Nanobody substitutions against a CopY family transcriptional regulator

The target is a CopY family transcriptional regulator: MPNLGELERSVMNVLWDAADPLSVREVQDALGDRDLAYTTVMTVLDRLGGKDMVDRERDGRAFRYVARMTRDAATSEVLHAALDASGDRTSALLHFARTVDPSEAAALRAVLAEIEAADDSA

The starting nanobody, numbered sequentially along the chain, is: ELQLVESGGGLVQAGGSLTVSCAASGFIVGDYIMHWSRQAPGKERELVATILSQGWTRYADTVKGRFTISRDNAKNTLYLQMNSLKPEDTAMYYCARSWSLDGEGAYWGQGTQVTVSG

Computed backbone of the complex, before any changes:
């Protein structure tokens, strides 16, 4: 997961929330409260393309942009990278686990149970 | 390890319907751009249908209105429902996870054969 600046993350959130691929203008309009220039939005989208975060397709005379993966998939990559960098994955996981709230703990238990059930059925 | 396994192909009469499936492992189908392509003997591979993680769908003109791409994230499976089948739909059908909307950089399955007679 590459490092994303604040504006890059804002553009990604627009793409992640969209139902369809978006043009530069449509991304600009979605960020309208920021009063960004068209060329600024285009530059950020090009940088995100260089970071493998977005792709584009031709739609007539213009390009439309899409996120290459979901917000959750991209977030999971960041979490894995942090664990890889920690030097002690078990210690990092235990410290994190001690700070989750009960609803997060319940969700994790449910997913782990699903994974174990799938492995047993295989 | 990433795997895509297509199934559900077979012989069907013209005008009939068939659903092909693609079971994925090693990743979540709802997280990525997924598509179906097909290749008839002696022809180039043709992109048939695409689905984004956000649910947007796109179809080749040759199948629009007859084919429907969908997915079941709980089963981690991609589907292609094919209705009003024609002999020209005869092809090997492949599912793929791609890095781009045009299918570049895809992980491909082995394919499932669909043959439309009559």
């Amino acid at each position: 997961m590459p490092n994303l600046g604040e504006l890059e993350r804002s553009v990604m959130n627009v793409l992640w929330d969209a139902a369809d691929p978006l043009s530069v203008r449509e991304v600009q309009d979605a960020l309208g409260d920021r009063d960004l220039a068209y060329t600024t939005v285009m530059t950020v989208l090009d940088r995100l393309g260089g970071k493998d975060m977005v792709d584009r397709e031709r739609d007539g005379r213009a390009f439309r942009y899409v996120a290459r993966m979901t917000r959750d998939a991209a977030t999971s990559e960041v979490l894995h990278a942090a664990l890889d960098a920690s030097g002690d994955r078990t210690s990092a996981l235990l410290h994190f686990a001690r700070t989750v709230d009960p609803s997060e703990a319940a969700a994790l238990r449910a997913v782990l149970a699903e994974i174990e059930a799938a492995d047993d059925s295989a | 390890e990433l795997q895509l396994v297509e199934s559900g192909g077979g012989l069907v009469q013209a005008g009939g319907s068939l659903t092909v499936s693609c079971a994925a492992s090693g990743f979540i189908v709802g997280d990525y751009i997924m598509h179906w392509s097909r290749q008839a003997p002696g022809k180039e591979r043709e992109l048939v249908a695409t689905i984004l993680s956000q649910g947007w769908t796109r179809y080749a003109d040759t199948v629009k209105g007859r084919f429907t791409i969908s997915r079941d994230n709980a089963k981690n499976t991609l589907y292609l429902q094919m209705n009003s089948l024609k002999p020209e739909d005869t092809a090997m059908y492949y599912c793929a996870r791609s890095w781009s909307l045009d299918g570049e950089g895809a992980y491909w399955g082995q394919g499932t054969q669909v043959t439309v007679s009559g």

All structures and binding effects described here come from computational prediction, not laboratory measurement.

The first candidate, p.Asp31Glu in CDR1, scores far below the starting sequence. Asp31 hydrogen bonds with target Thr70, including backbone to backbone, and rests against Thr70 and Ala73. With glutamate, the nanobody cannot be placed reliably. The charge is unchanged, so the extra length is the likely problem.

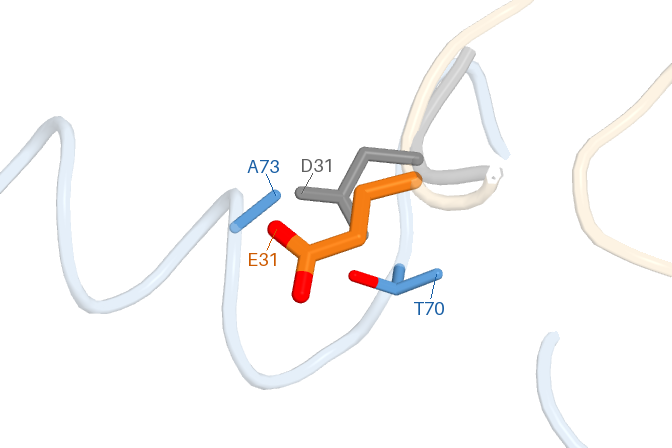
Position 31 in p.Asp31Glu, with the old side chain gray, the new one orange, and target Thr70 and Ala73 blue. In every panel, a dashed line is a polar contact in that particular model; a bond that most other predictions lack is treated as absent in the text.

For p.Ile33Trp, also in CDR1, the predicted effect is negative. Ile33 only grazes target Val66, Ala67 and Arg68, and tryptophan leaves the binding mode uncertain. Light contact apparently does not mean there is room for an indole ring.

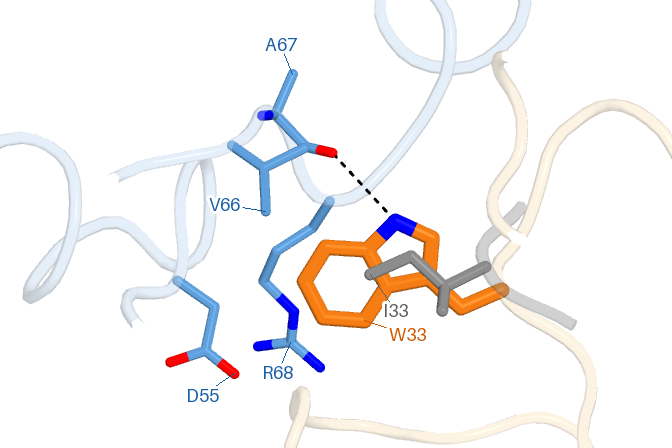
The p.Ile33Trp site with target Asp55, Val66, Ala67 and Arg68.

In CDR2, p.Gln54Asn scores about level with the parent sequence and is not kept. Gln54 sits loosely by target Leu15, Trp16, Ala18, Ala19 and Ala67. The shorter asparagine hydrogen bonds to the Ala19 backbone, without evident benefit.

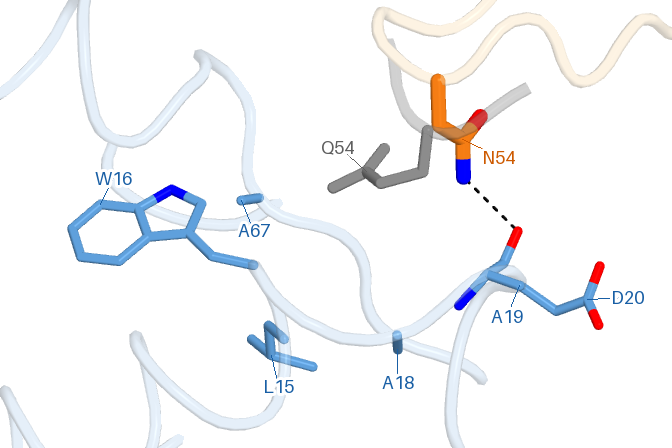
The p.Gln54Asn site with target Leu15, Trp16, Ala18 and Ala19.

Back in CDR1, p.Asp31Asn is predicted to impair binding. The aspartate's contacts with target Thr70 and Ala73 give way to an uncertain complex. Asparagine preserves size and glutamate preserves charge, so this position seems to need both.

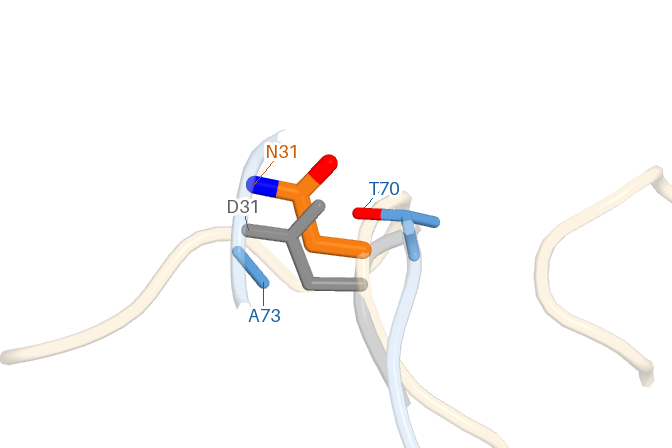
Target Thr70 and Ala73 beside p.Asp31Asn.

The CDR3 substitution p.Trp99Pro makes little predicted difference, and the parent sequence stays. Trp99 lies against target Arg68 and makes a backbone hydrogen bond to it, whereas proline hardly reaches that residue. The contacts do not explain why this loss is tolerated.

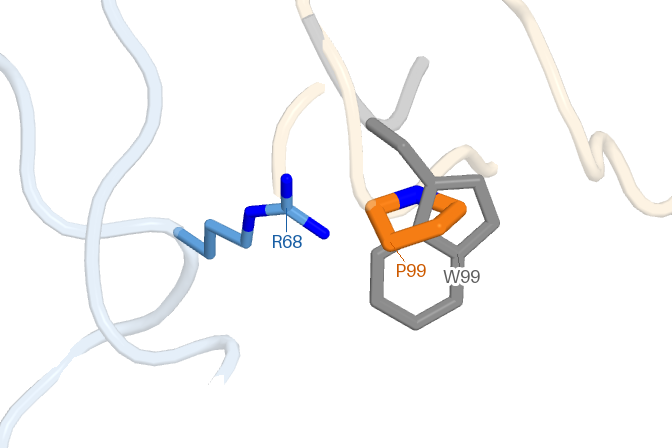
Target Arg68 beside p.Trp99Pro.

With p.Ser53Ile in CDR2, the candidate scores far above the parent sequence and replaces it. Serine only brushes target Thr70, while isoleucine fits against Ala67, Met69 and Thr70. The branched hydrocarbon probably covers nonpolar surface that a small polar side chain leaves exposed.

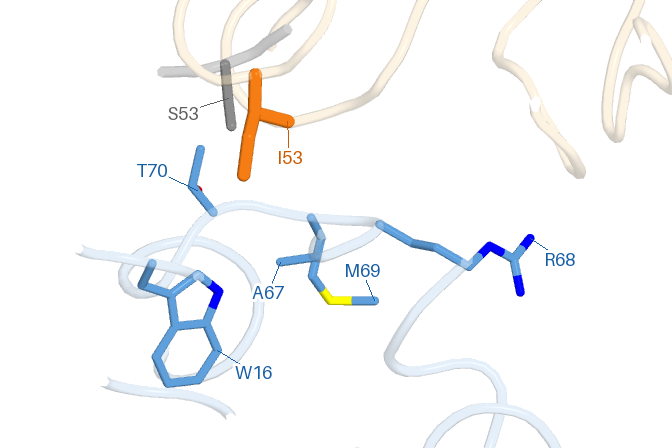
The p.Ser53Ile site with target Ala67, Met69 and Thr70.

Next, p.Tyr32Met in CDR1 has a strongly negative predicted effect. Tyr32 leans on target Met69 and Ala73, but methionine makes only glancing contact with Arg68 and Met69. A flexible chain seems a poor replacement for the broad, rigid ring, even though it is hydrophobic.

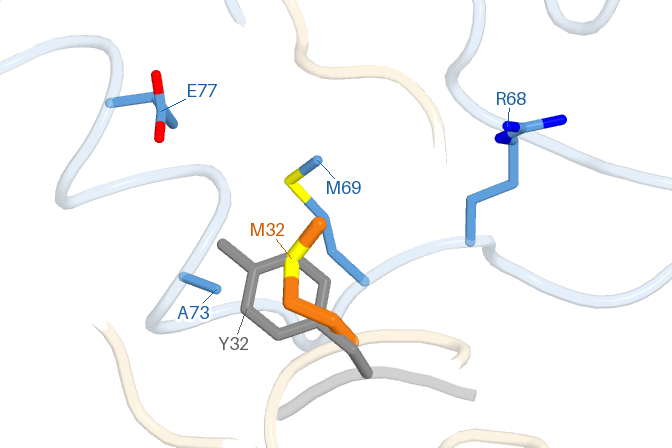
The p.Tyr32Met site with target Arg68, Met69, Ala73 and Glu77.

The CDR2 candidate p.Gln54Trp is predicted to impair binding severely. In the current parent sequence, Gln54 hydrogen bonds to the backbone of target Ala18. Tryptophan yields no dependable arrangement, plausibly because its bulk cannot fit where the slim amide meets the target loop.

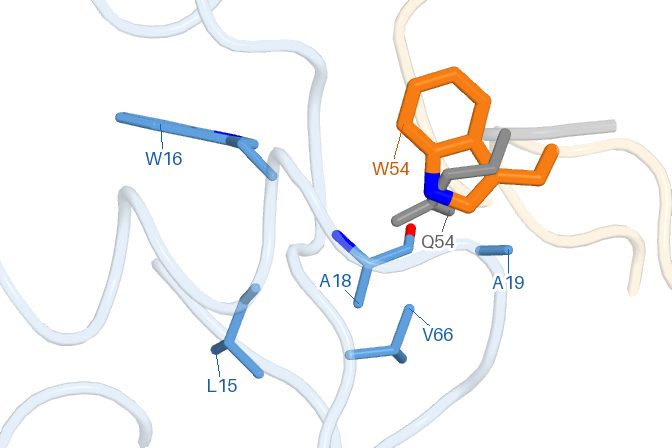
Target Leu15, Trp16, Ala18 and Ala19 around p.Gln54Trp.

The pair p.Gly30Glu/p.Leu52Ile, in CDR1 and CDR2 respectively, scores above the parent sequence, and both substitutions carry forward. Position 30 stays marginal to target Thr70. Leu52 contacts target Pro21, and isoleucine adds Val66, while binder Trp99 loses its packing against target Arg68. The different branching may suit this nonpolar patch, but neither substitution can be credited separately.

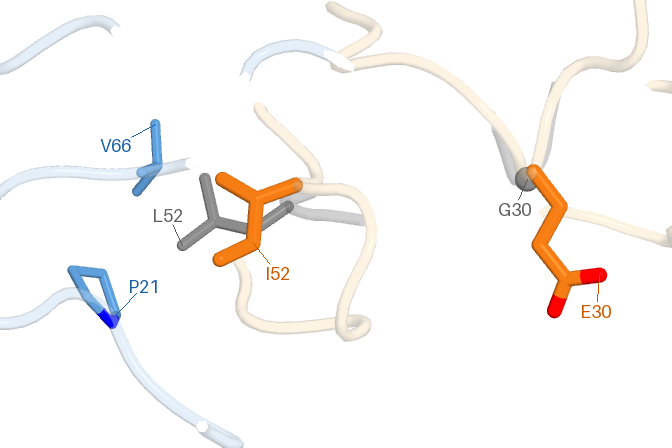
A view of p.Gly30Glu/p.Leu52Ile with target Pro21 and Val66.

For p.Gln54Leu, the predicted effect is large and negative. Gln54 now hydrogen bonds to the backbone of target Leu15 and touches Ala19. Leucine keeps the Ala19 contact but has no polar group for the bond, which probably matters. Binder Trp99 also loses its backbone hydrogen bond to target Arg68.

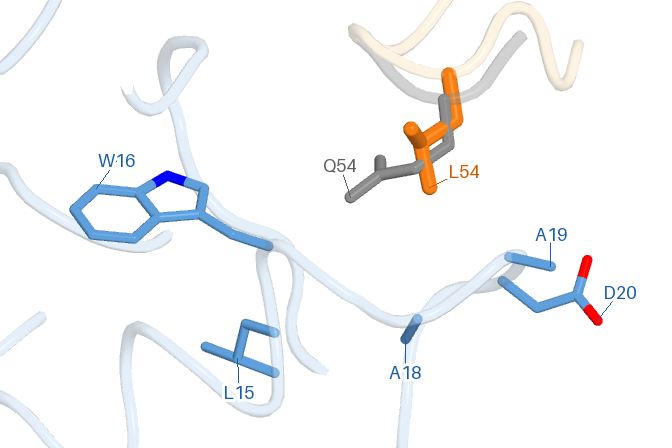
The p.Gln54Leu site with target Leu15, Ala18 and Ala19.

Further along CDR2, p.Trp56Ile is predicted to improve binding and joins the parent sequence. Tryptophan rests on target Pro21, whereas isoleucine rests on Asp20. Binder Ile53 regains contact with target Ala67, although Gln54 loses its bond to target Leu15 and Leu101 its contact with target Val66. The smaller side chain may let CDR2 settle more comfortably.

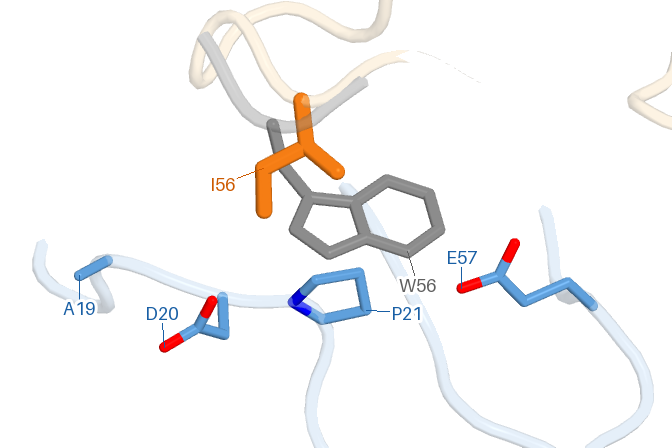
Target Ala19, Asp20, Pro21 and Glu57 around p.Trp56Ile.

The CDR2 combination p.Ile52Leu/p.Gln54Met scores far below the parent sequence. Ile52's packing with target Pro21 and Val66 dwindles to a faint touch on Pro21. Gln54 bonds to the target Ala18 backbone and lies against Ala19, while methionine merely skims both. Binder Leu101 also loses its backbone hydrogen bond to target Asp55. This candidate alone cannot show which substitution is responsible.

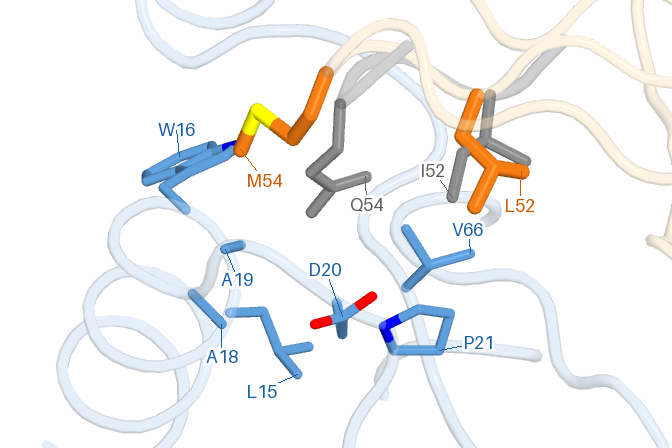
A view of p.Ile52Leu/p.Gln54Met with target Ala18, Ala19, Pro21 and Val66.

Tried again in the current parent sequence, p.Gln54Asn has a strongly negative predicted effect. Glutamine's bond to the target Ala18 backbone and its packing with Ala19 are exchanged for a bond to the Ala19 backbone. The same substitution is neutral when Gln54 is only loosely engaged, so glutamine's longer reach seems to matter once the surrounding loop has changed.

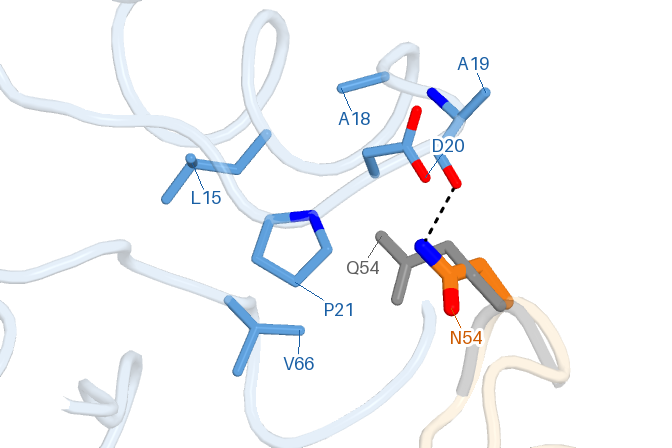
Target Ala18, Ala19, Asp20 and Pro21 around p.Gln54Asn.

In CDR3, p.Ser98Thr/p.Ser100Tyr is predicted to impair binding. Both serines make scant contact, while Thr98 packs against target Arg68 and Tyr100 against target Asp55. However, binder Leu101 loses its backbone hydrogen bond to Asp55 and its packing with target Arg56 and Glu57. The added bulk may push Leu101 off this strand, costing more than it gains.

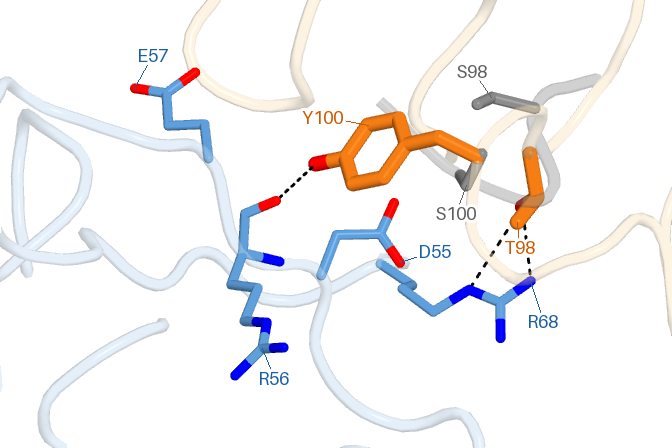
A view of p.Ser98Thr/p.Ser100Tyr with target Asp55, Arg56, Glu57 and Arg68.

On its own, p.Ile52Leu scores about the same as the parent sequence, which keeps isoleucine. Leucine holds on to target Pro21 but not Val66, so the Val66 contact appears dispensable. This points to Met54, alone or together with Leu52, as the liability in p.Ile52Leu/p.Gln54Met. It also cautions against crediting Ile52 for the gain from p.Gly30Glu/p.Leu52Ile.

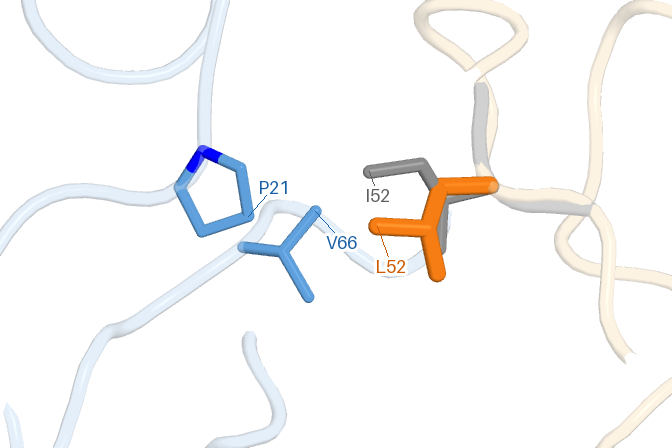
Target Pro21 and Val66 beside p.Ile52Leu.

In CDR1, p.Tyr32Pro scores far below the parent sequence. Tyr32 here packs against target Met69 and Ala73 and hydrogen bonds to Glu77. With proline, no trustworthy complex emerges. Proline removes the aromatic ring and hydroxyl, and its constrained backbone may also disturb neighbouring binder residues Asp31 and Ile33.

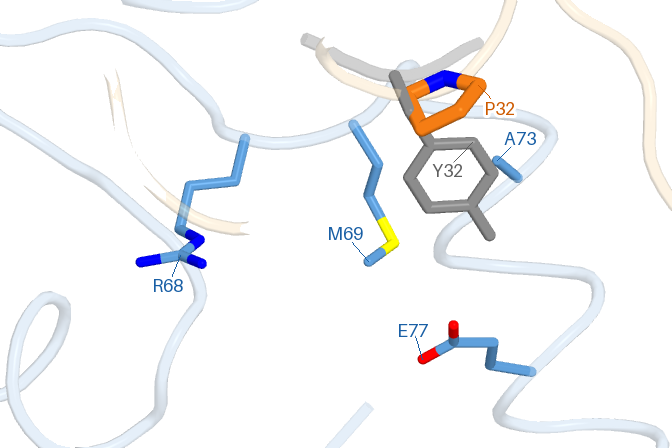
The p.Tyr32Pro site with target Arg68, Met69, Ala73 and Glu77.

The best design overall carries p.Gly30Glu/p.Leu52Ile/p.Ser53Ile/p.Trp56Ile, scores far above the start and has a confidently predicted interface: ELQLVESGGGLVQAGGSLTVSCAASGFIVEDYIMHWSRQAPGKERELVATIIIQGITRYADTVKGRFTISRDNAKNTLYLQMNSLKPEDTAMYYCARSWSLDGEGAYWGQGTQVTVSG

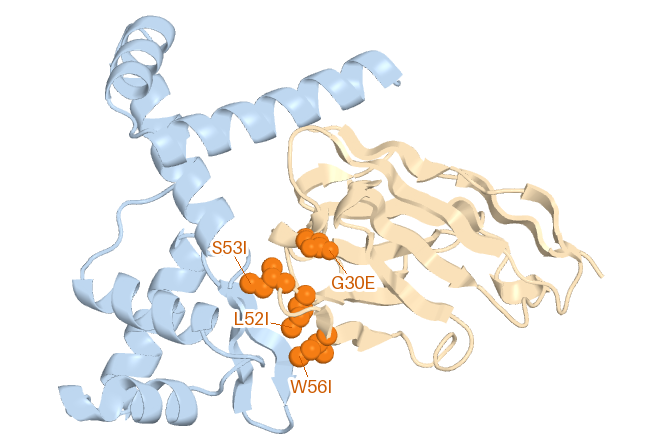
The whole final complex, with the target pale blue, the binder pale orange and side chains that differ from the start as orange spheres.

Against this target, the predictions favor a CDR1 with a short acidic side chain, Asp31, at target Thr70 and Ala73, and an aromatic hydrogen bond donor, Tyr32, across target Met69, Ala73 and Glu77. Beside them, a moderately sized Ile33 pairs its backbone with that of target Arg68.

In CDR2 they favor compact, branched hydrophobic residues around a polar Gln54, whose amide reaches the target backbone at Ala18. Ile53, against target Ala67, Met69 and Thr70, brings the clearest predicted gain. Ile56 is preferred to tryptophan near target Asp20, and position 52 accepts isoleucine or leucine at target Pro21. Binder Arg58 forms a salt bridge with target Glu57, though no candidate tests it.

In CDR3 they favor keeping Leu101 on the target strand from Asp55 to Glu57, with small residues nearby, while position 99 appears more tolerant. The changes to avoid are replacing binder Asp31, Tyr32 or Gln54, even with similar residues, putting tryptophan at position 33, and enlarging positions 98 and 100 together.